Mutating a nanobody against a Thermococcaceae nucleotidyl transferase domain protein

The target is a polymerase nucleotidyl transferase domain-containing protein from Thermococcaceae, possibly a single domain of it. The site spans strands, helices and loops, and mixes charged side chains with hydrophobic ones.

Target sequence: MNSREKLIKELIERGRKQYLMIKNYHLYLPSIKKACEKIFGNCEVYVFGSVLTGKFTAGSDVDLLIKVPNPPKSLRAKAEVEAKIEELAGLPDYHPFEFHIVDEEGFKWYVEKLKIKLKRVS

Starting nanobody: QLQLVESGGGLVQAGGSMRLSCAASGTSDIRYTGWHRQAPGKQRELVAKIVRDFPDYDDSVKGRFTISRDNTKNTVYLQMNSLKVEDTAVYYCAARLSRADGKLYWGQGTQVTVSS

Computed backbone of the complex, before any changes:
Amino acid sequence: MNSREKLIKELIERGRKQYLMIKNYHLYLPSIKKACEKIFGNCEVYVFGSVLTGKFTAGSDVDLLIKVPNPPKSLRAKAEVEAKIEELAGLPDYHPFEFHIVDEEGFKWYVEKLKIKLKRVS
Amino acid sequence: QLQLVESGGGLVQAGGSMRLSCAASGTSDIRYTGWHRQAPGKQRELVAKIVRDFPDYDDSVKGRFTISRDNTKNTVYLQMNSLKVEDTAVYYCAARLSRADGKLYWGQGTQVTVSS
Repeated sequence: MNSREKLIKELIERGRKQYLMIKNYHLYLPSIKKACEKIFGNCEVYVFGSVLTGKFTAGSDVDLLIKVPNPPKSLRAKAEVEAKIEELAGLPDYHPFEFHIVDEEGFKWYVEKLKIKLKRVS
Repeated sequence: QLQLVESGGGLVQAGGSMRLSCAASGTSDIRYTGWHRQAPGKQRELVAKIVRDFPDYDDSVKGRFTISRDNTKNTVYLQMNSLKVEDTAVYYCAARLSRADGKLYWGQGTQVTVSS
């Protein structure tokens, strides 16, 4: 198999793995929550978006709202924390989970202003 | 193919305001839009992002910059208030369709110059 054919095959397999992770997102939530607790101590994790309605595709994300008392202040620091969550939870490099790390004020924005429906992970 | 066109840059006095626009053509299924800036001699840095309708900001611009989305125009805006000389940079918008896709599409950039 030449390198171009190998790349195409890897992209197809990546898409299939993404869809299966989205479909079975429940299986990953305990490890993700544990990772968040290790990093932040006191955290609440919620799921929202298309996975709750069942209207998802291989290109969809699994949106996780993570409420912590003192989130990282810069976008760079938030990205570093997200990478730590991925490592501790054992997630592959390509995965469908989108982390939204917020404090209480940000959490109220999601719930009250944008009126999203949440499902708590516990 | 997704194309991004920035507009709205220019010269402004410190303390002033400016609004940048990032108009997308191609698909309306853009999940992520980010505004990056690059000052001379510095690395490009993300200053604001919006994932669907959920904005987030770097602390250096929080409270001064507001990112917003108009889905009817497929356009993302960056409202910049209380501008400082250190905000001088080329501002680029970047977008992607989903996290799983991973590919970022970039605009060509718009110059923002803040004079004292």

Numbering runs sequentially along each chain and follows no antibody scheme. The nanobody uses mainly its CDR2 and CDR3 loops, while its framework residues Leu46 and Asp59 rest against target Leu75 and Lys73. All structures and outcomes here are model predictions, so experiments might show something different.

The first mutant changes binder Val51 to Gln and Arg99 to Tyr. Val51, in CDR2, lies against target Glu98 and His100. Arg99, in CDR3, forms a salt bridge with target Glu86 and hydrogen bonds with Asp61, His95 and the Phe97 backbone. The pair is predicted to impair binding. No reliable pose emerges, and the effects of the two mutations cannot be separated.

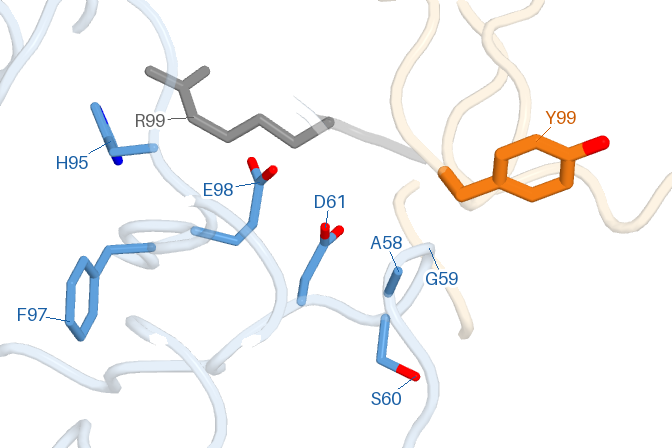
Arg99 to Tyr on the earlier pose, with the old side chain gray, the new one orange and target residues, including Asp61, His95 and Glu98, blue. Dashes in these pictures mark polar contacts in a single prediction; only those that persist from model to model count as bonds in the text.

Again from the starting design, Phe54 to Asn replaces a CDR2 ring nestled among target Phe48, His100, Tyr110, Leu114 and Ile116. This is computed to be unfavorable. The mutant cannot be placed with confidence, but a small polar amide is probably a poor match for such a hydrophobic patch.

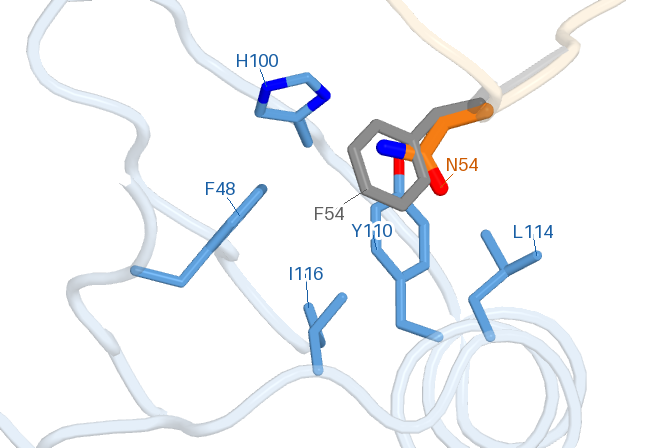
Phe54 to Asn on the earlier pose, with target Phe48, His100, Tyr110, Leu114 and Ile116.

Val51 to Ile adds one carbon to the side chain facing target Glu98 and His100. Binding is predicted to improve greatly, and this becomes the best design so far. Isoleucine meets the same residues, while binder Arg99 loses its hydrogen bond to target Phe97. The larger side chain may fill the space better, though the contacts alone do not explain the gain.

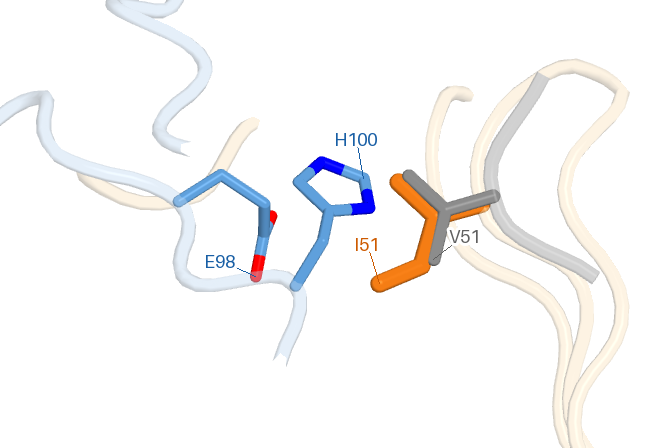
Val51 to Ile, with target Glu98 and His100.

With Ile51 in place, Arg99 to Tyr is tried alone. Here the arginine bonds with target Asp61, Glu86 and His95 and leans on Pro96 and Glu98. The mutation is computed to be strongly unfavorable. The pose shifts, and tyrosine only grazes target Arg14, Gln18, Gly59 and Tyr94. Binder Arg52 gains a salt bridge to target Asp61, apparently too little to replace the lost network.

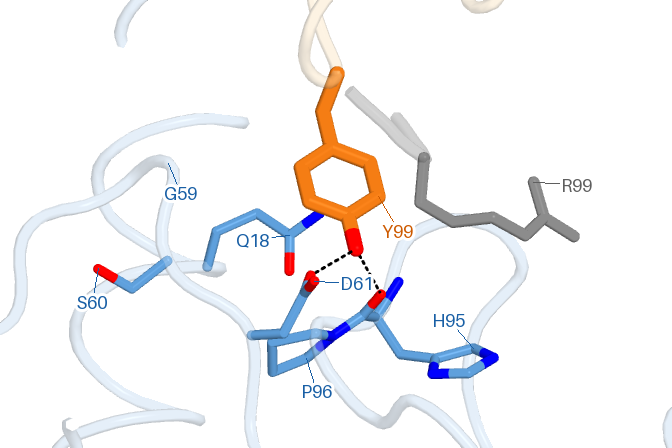
Arg99 to Tyr on the new pose, near target Gln18, Gly59, Asp61 and His95.

Arg99 to Asn puts a short, neutral amide in place of the same arginine. It is predicted to impair binding severely. Asn99 finds no lasting partner, and although binder Arg52 again pairs with target Asp61, binder Ile51 leaves target His100 and binder Arg96 loses its salt bridge to target Glu98. Polarity without reach or charge seems insufficient.

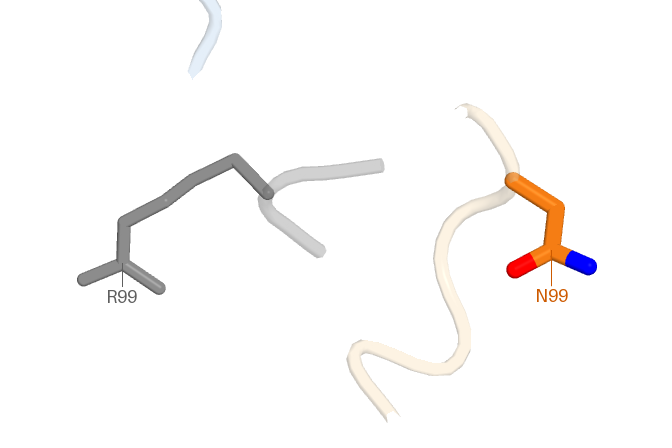
Arg99 to Asn on the new pose, with no target residue close enough to draw.

Arg99 to Ser offers a small hydroxyl where arginine reaches target Glu86 and His95. The computed effect is highly unfavorable, with no dependable pose. Serine is presumably too short to span the gap, and it has no charge to offer the nearby acids.

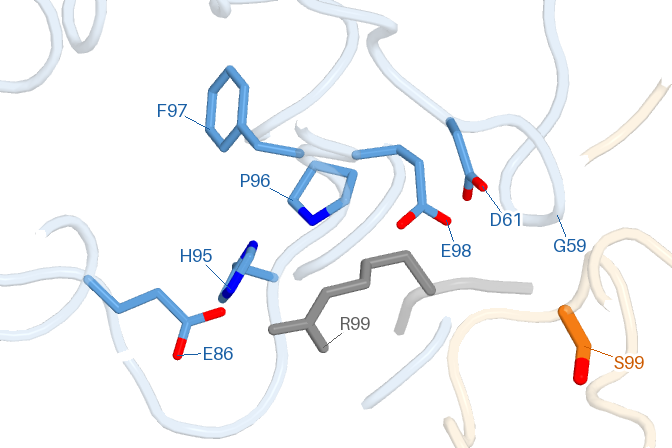
Arg99 to Ser on the earlier pose, near target Asp61, Glu86, His95 and Glu98.

In CDR2, Asp56 to Gly removes a side chain that touches target Leu75 and forms a salt bridge with Lys78. This is predicted to impair binding greatly, and the pose is uncertain. Losing the charge pair is a likely cause, and glycine may also loosen the backbone.

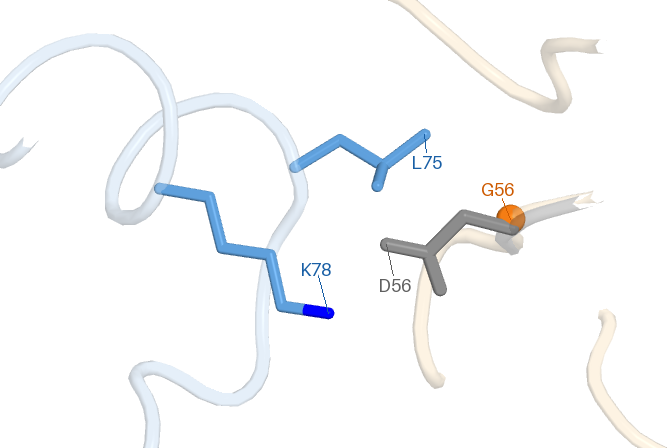
Asp56 to Gly on the earlier pose, with target Leu75 and Lys78.

The next mutant combines Arg31 to Lys in CDR1 with Lys103 to Tyr in CDR3. Arg31 forms salt bridges with target Asp61 and Asp63, whereas Lys103 has no consistent contact. Together the mutations are computed to be favorable, and both join Ile51 in the best design so far. Lys31 hydrogen bonds to the backbone of target Gly59, and Tyr103 has no regular partner. These contacts do not explain the gain, and neither mutation can take the credit alone.

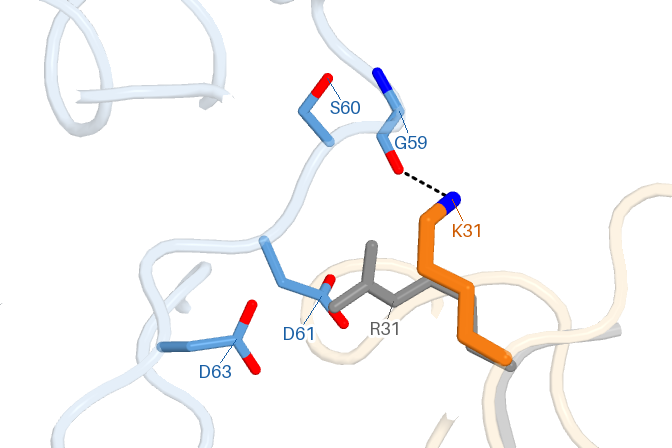
Arg31 to Lys, with target Gly59, Ser60, Asp61 and Asp63.

Phe54 to Met and Arg99 to Ser then alter both the ring in the hydrophobic patch and the arginine that runs along target His95 to Glu98 and pairs with Glu86. The combination is predicted to impair binding sharply, leaving no trustworthy pose. Since Ser99 is costly by itself, this says little about methionine.

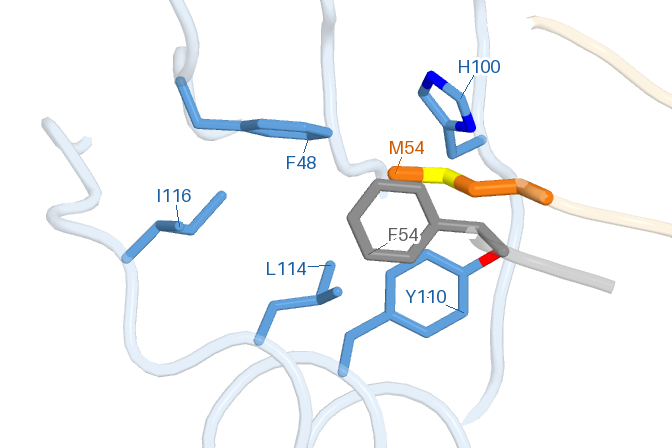
Phe54 to Met, with target Phe48, His100, Tyr110, Leu114 and Ile116.

Ile51 to Val restores the original residue against target Glu98 and His100. The reversal is computed to be very unfavorable. Valine still touches both, while binder Asp56 gains packing against target Lys78 and binder Asp58 loses it against target Ser74. The extra carbon again seems to matter, perhaps through local fit or loop shape.

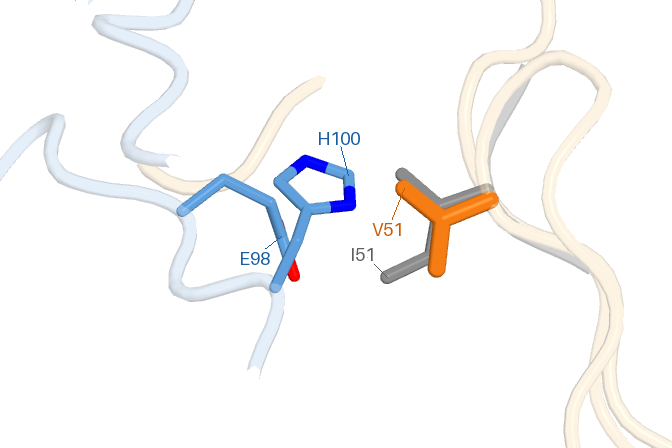
Ile51 to Val, with target Glu98 and His100.

Lys31 to Tyr exchanges the side chain bonded to the target's Gly59 backbone for a phenol. It is predicted to improve binding, so the best design so far now carries Tyr31, Ile51 and Tyr103. Tyr31 both rests against target Asp61 and hydrogen bonds to it, and binder Arg52 and Arg99 gain salt bridges to that same aspartate. This cluster plausibly outweighs the losses, which are the backbone hydrogen bond from Arg99 to Asp61 and, at target Glu98, the packing of binder Ile51 and the salt bridge from binder Arg96.

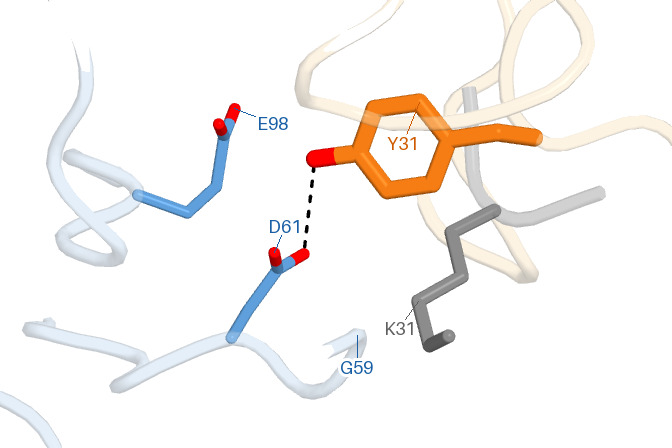
Lys31 to Tyr, with target Gly59, Asp61 and Glu98.

Phe54 to Asn returns in this new background, where the ring still contacts target Phe48, His100, Tyr110, Leu114 and Ile116. The change is computed to be strongly unfavorable and yields no convincing pose. The polar contacts around target Asp61 apparently cannot substitute for hydrophobic burial.

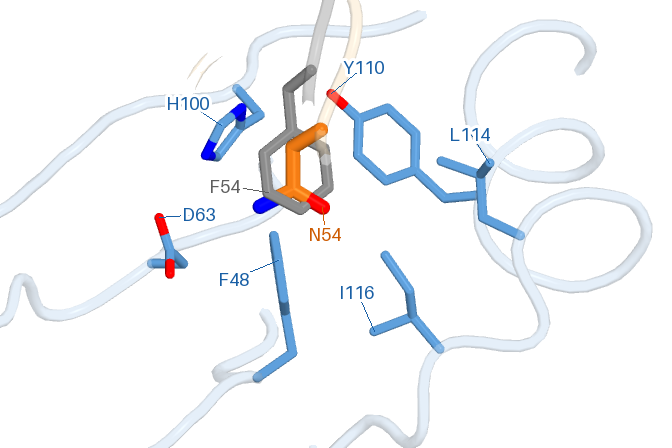
Phe54 to Asn, near target Phe48, Asp63, His100 and Tyr110.

Tyr31 to Arg puts the starting residue back where tyrosine bonds to target Asp61. It is predicted to impair binding. Arg31 makes a salt bridge with Asp61, but binder Arg99 gives up its own and pairs with target Glu86, also trading its bond to the target's His95 backbone for packing. The arginines may compete for one carboxylate, which a neutral tyrosine could share.

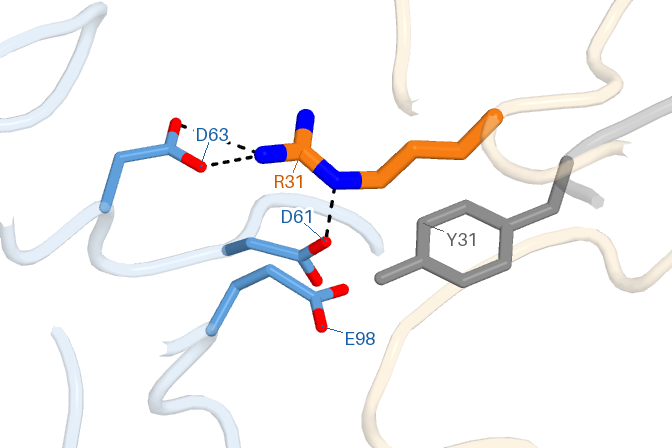
Tyr31 to Arg, with target Asp61, Asp63 and Glu98.

Arg99 to Tyr is now tested alongside Tyr31. In this design the arginine bridges target Asp61 and Glu98, hydrogen bonds to the His95 and Phe97 backbones, and lies against Pro96. The result is computed to be highly unfavorable, and the pose is unresolved. A neutral ring probably cannot serve two acids and the backbone as a guanidinium group does.

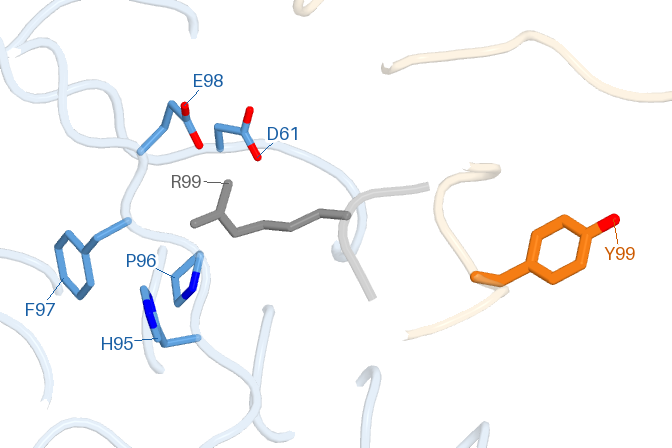
Arg99 to Tyr on the earlier pose, with target Asp61 and His95 through Glu98.

Another mutant pairs Tyr57 to Phe with Arg99 to Thr. Tyr57, in CDR2, only brushes target Lys73 and Leu75, while Arg99 holds the network just described. The pair is predicted to impair binding heavily, with no secure placement. The other mutants at position 99 make threonine the likelier cause, but Phe57 is not tested alone.

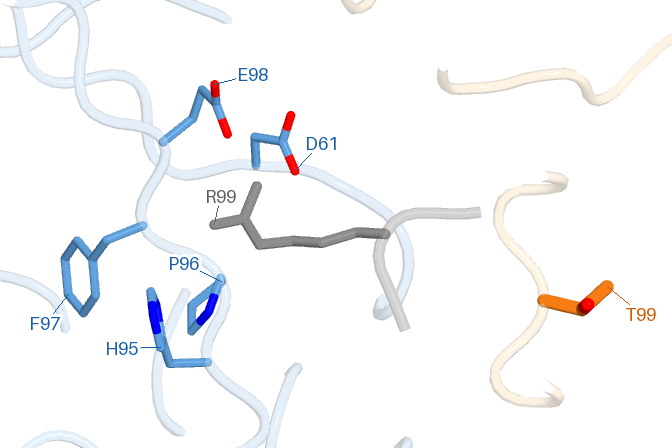
Arg99 to Thr on the earlier pose, with target Asp61 and His95 through Glu98.

Ile51 to Leu moves the branch point of a side chain that now only skims target Glu98. Predicted binding is essentially unchanged, and Ile51 stays. Leucine settles against Glu98, while binder Arg99 trades its bonds to target Phe97 and Glu98 for hydrogen bonds to Gln18 and the Ala58 and Ser60 backbones. Size may matter more than branching at position 51.

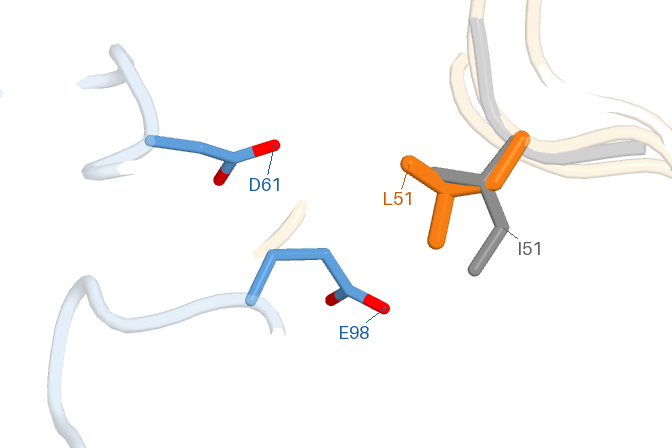
Ile51 to Leu, with target Asp61 and Glu98.

Tyr31 to Phe with Asp56 to Arg removes the hydroxyl from the ring bonded to target Asp61 and reverses the charge beside target Leu75 and Lys78. This mutant is computed to be very unfavorable and has no reliable pose. A lost hydrogen bond and repulsion from Lys78 are both plausible causes, and they cannot be told apart here.

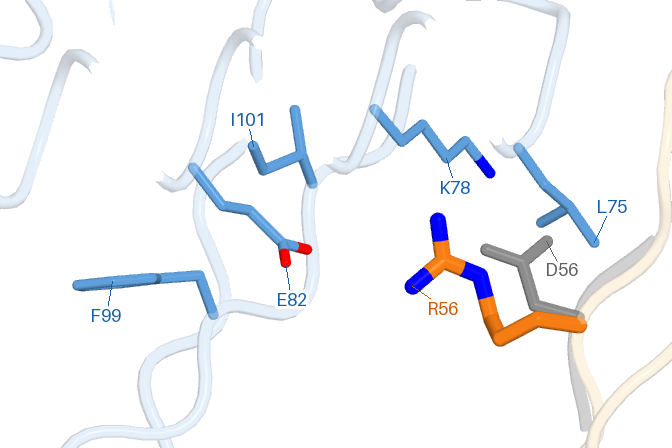
Asp56 to Arg on the earlier pose, near target Leu75, Lys78 and Glu82.

The best design overall carries Arg31 to Tyr, Val51 to Ile and Lys103 to Tyr. It is predicted to bind far better than the starting nanobody, and its interface is modelled with confidence.

Final sequence: QLQLVESGGGLVQAGGSMRLSCAASGTSDIYYTGWHRQAPGKQRELVAKIIRDFPDYDDSVKGRFTISRDNTKNTVYLQMNSLKVEDTAVYYCAARLSRADGYLYWGQGTQVTVSS

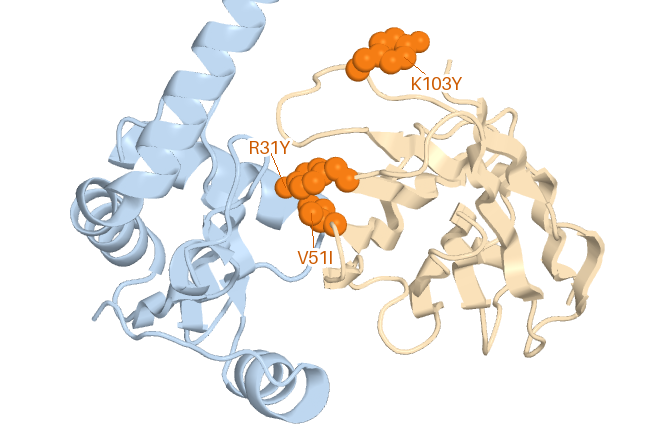
The final complex, with the target pale blue, the binder pale orange and the side chains that differ from the start as orange spheres.

Against this target, the predictions favor a binder with Phe54 in the hydrophobic patch, a long, positive Arg99 between target Asp61 and Glu98, and an acidic Asp56 facing target Lys78. They prefer tyrosine to lysine or arginine at position 31, and an aliphatic side chain larger than valine, either isoleucine or leucine, at position 51. Binder Arg52 pairs with target Asp61 and Asp63, and binder Leu46, Asp58 and Asp59 cover target Lys73 to Leu75, though no mutant tests these, and the separate value of Tyr103 is unknown. The changes the predictions argue against are a small polar residue at 54, glycine at 56, and a neutral replacement at 99, whether short or aromatic.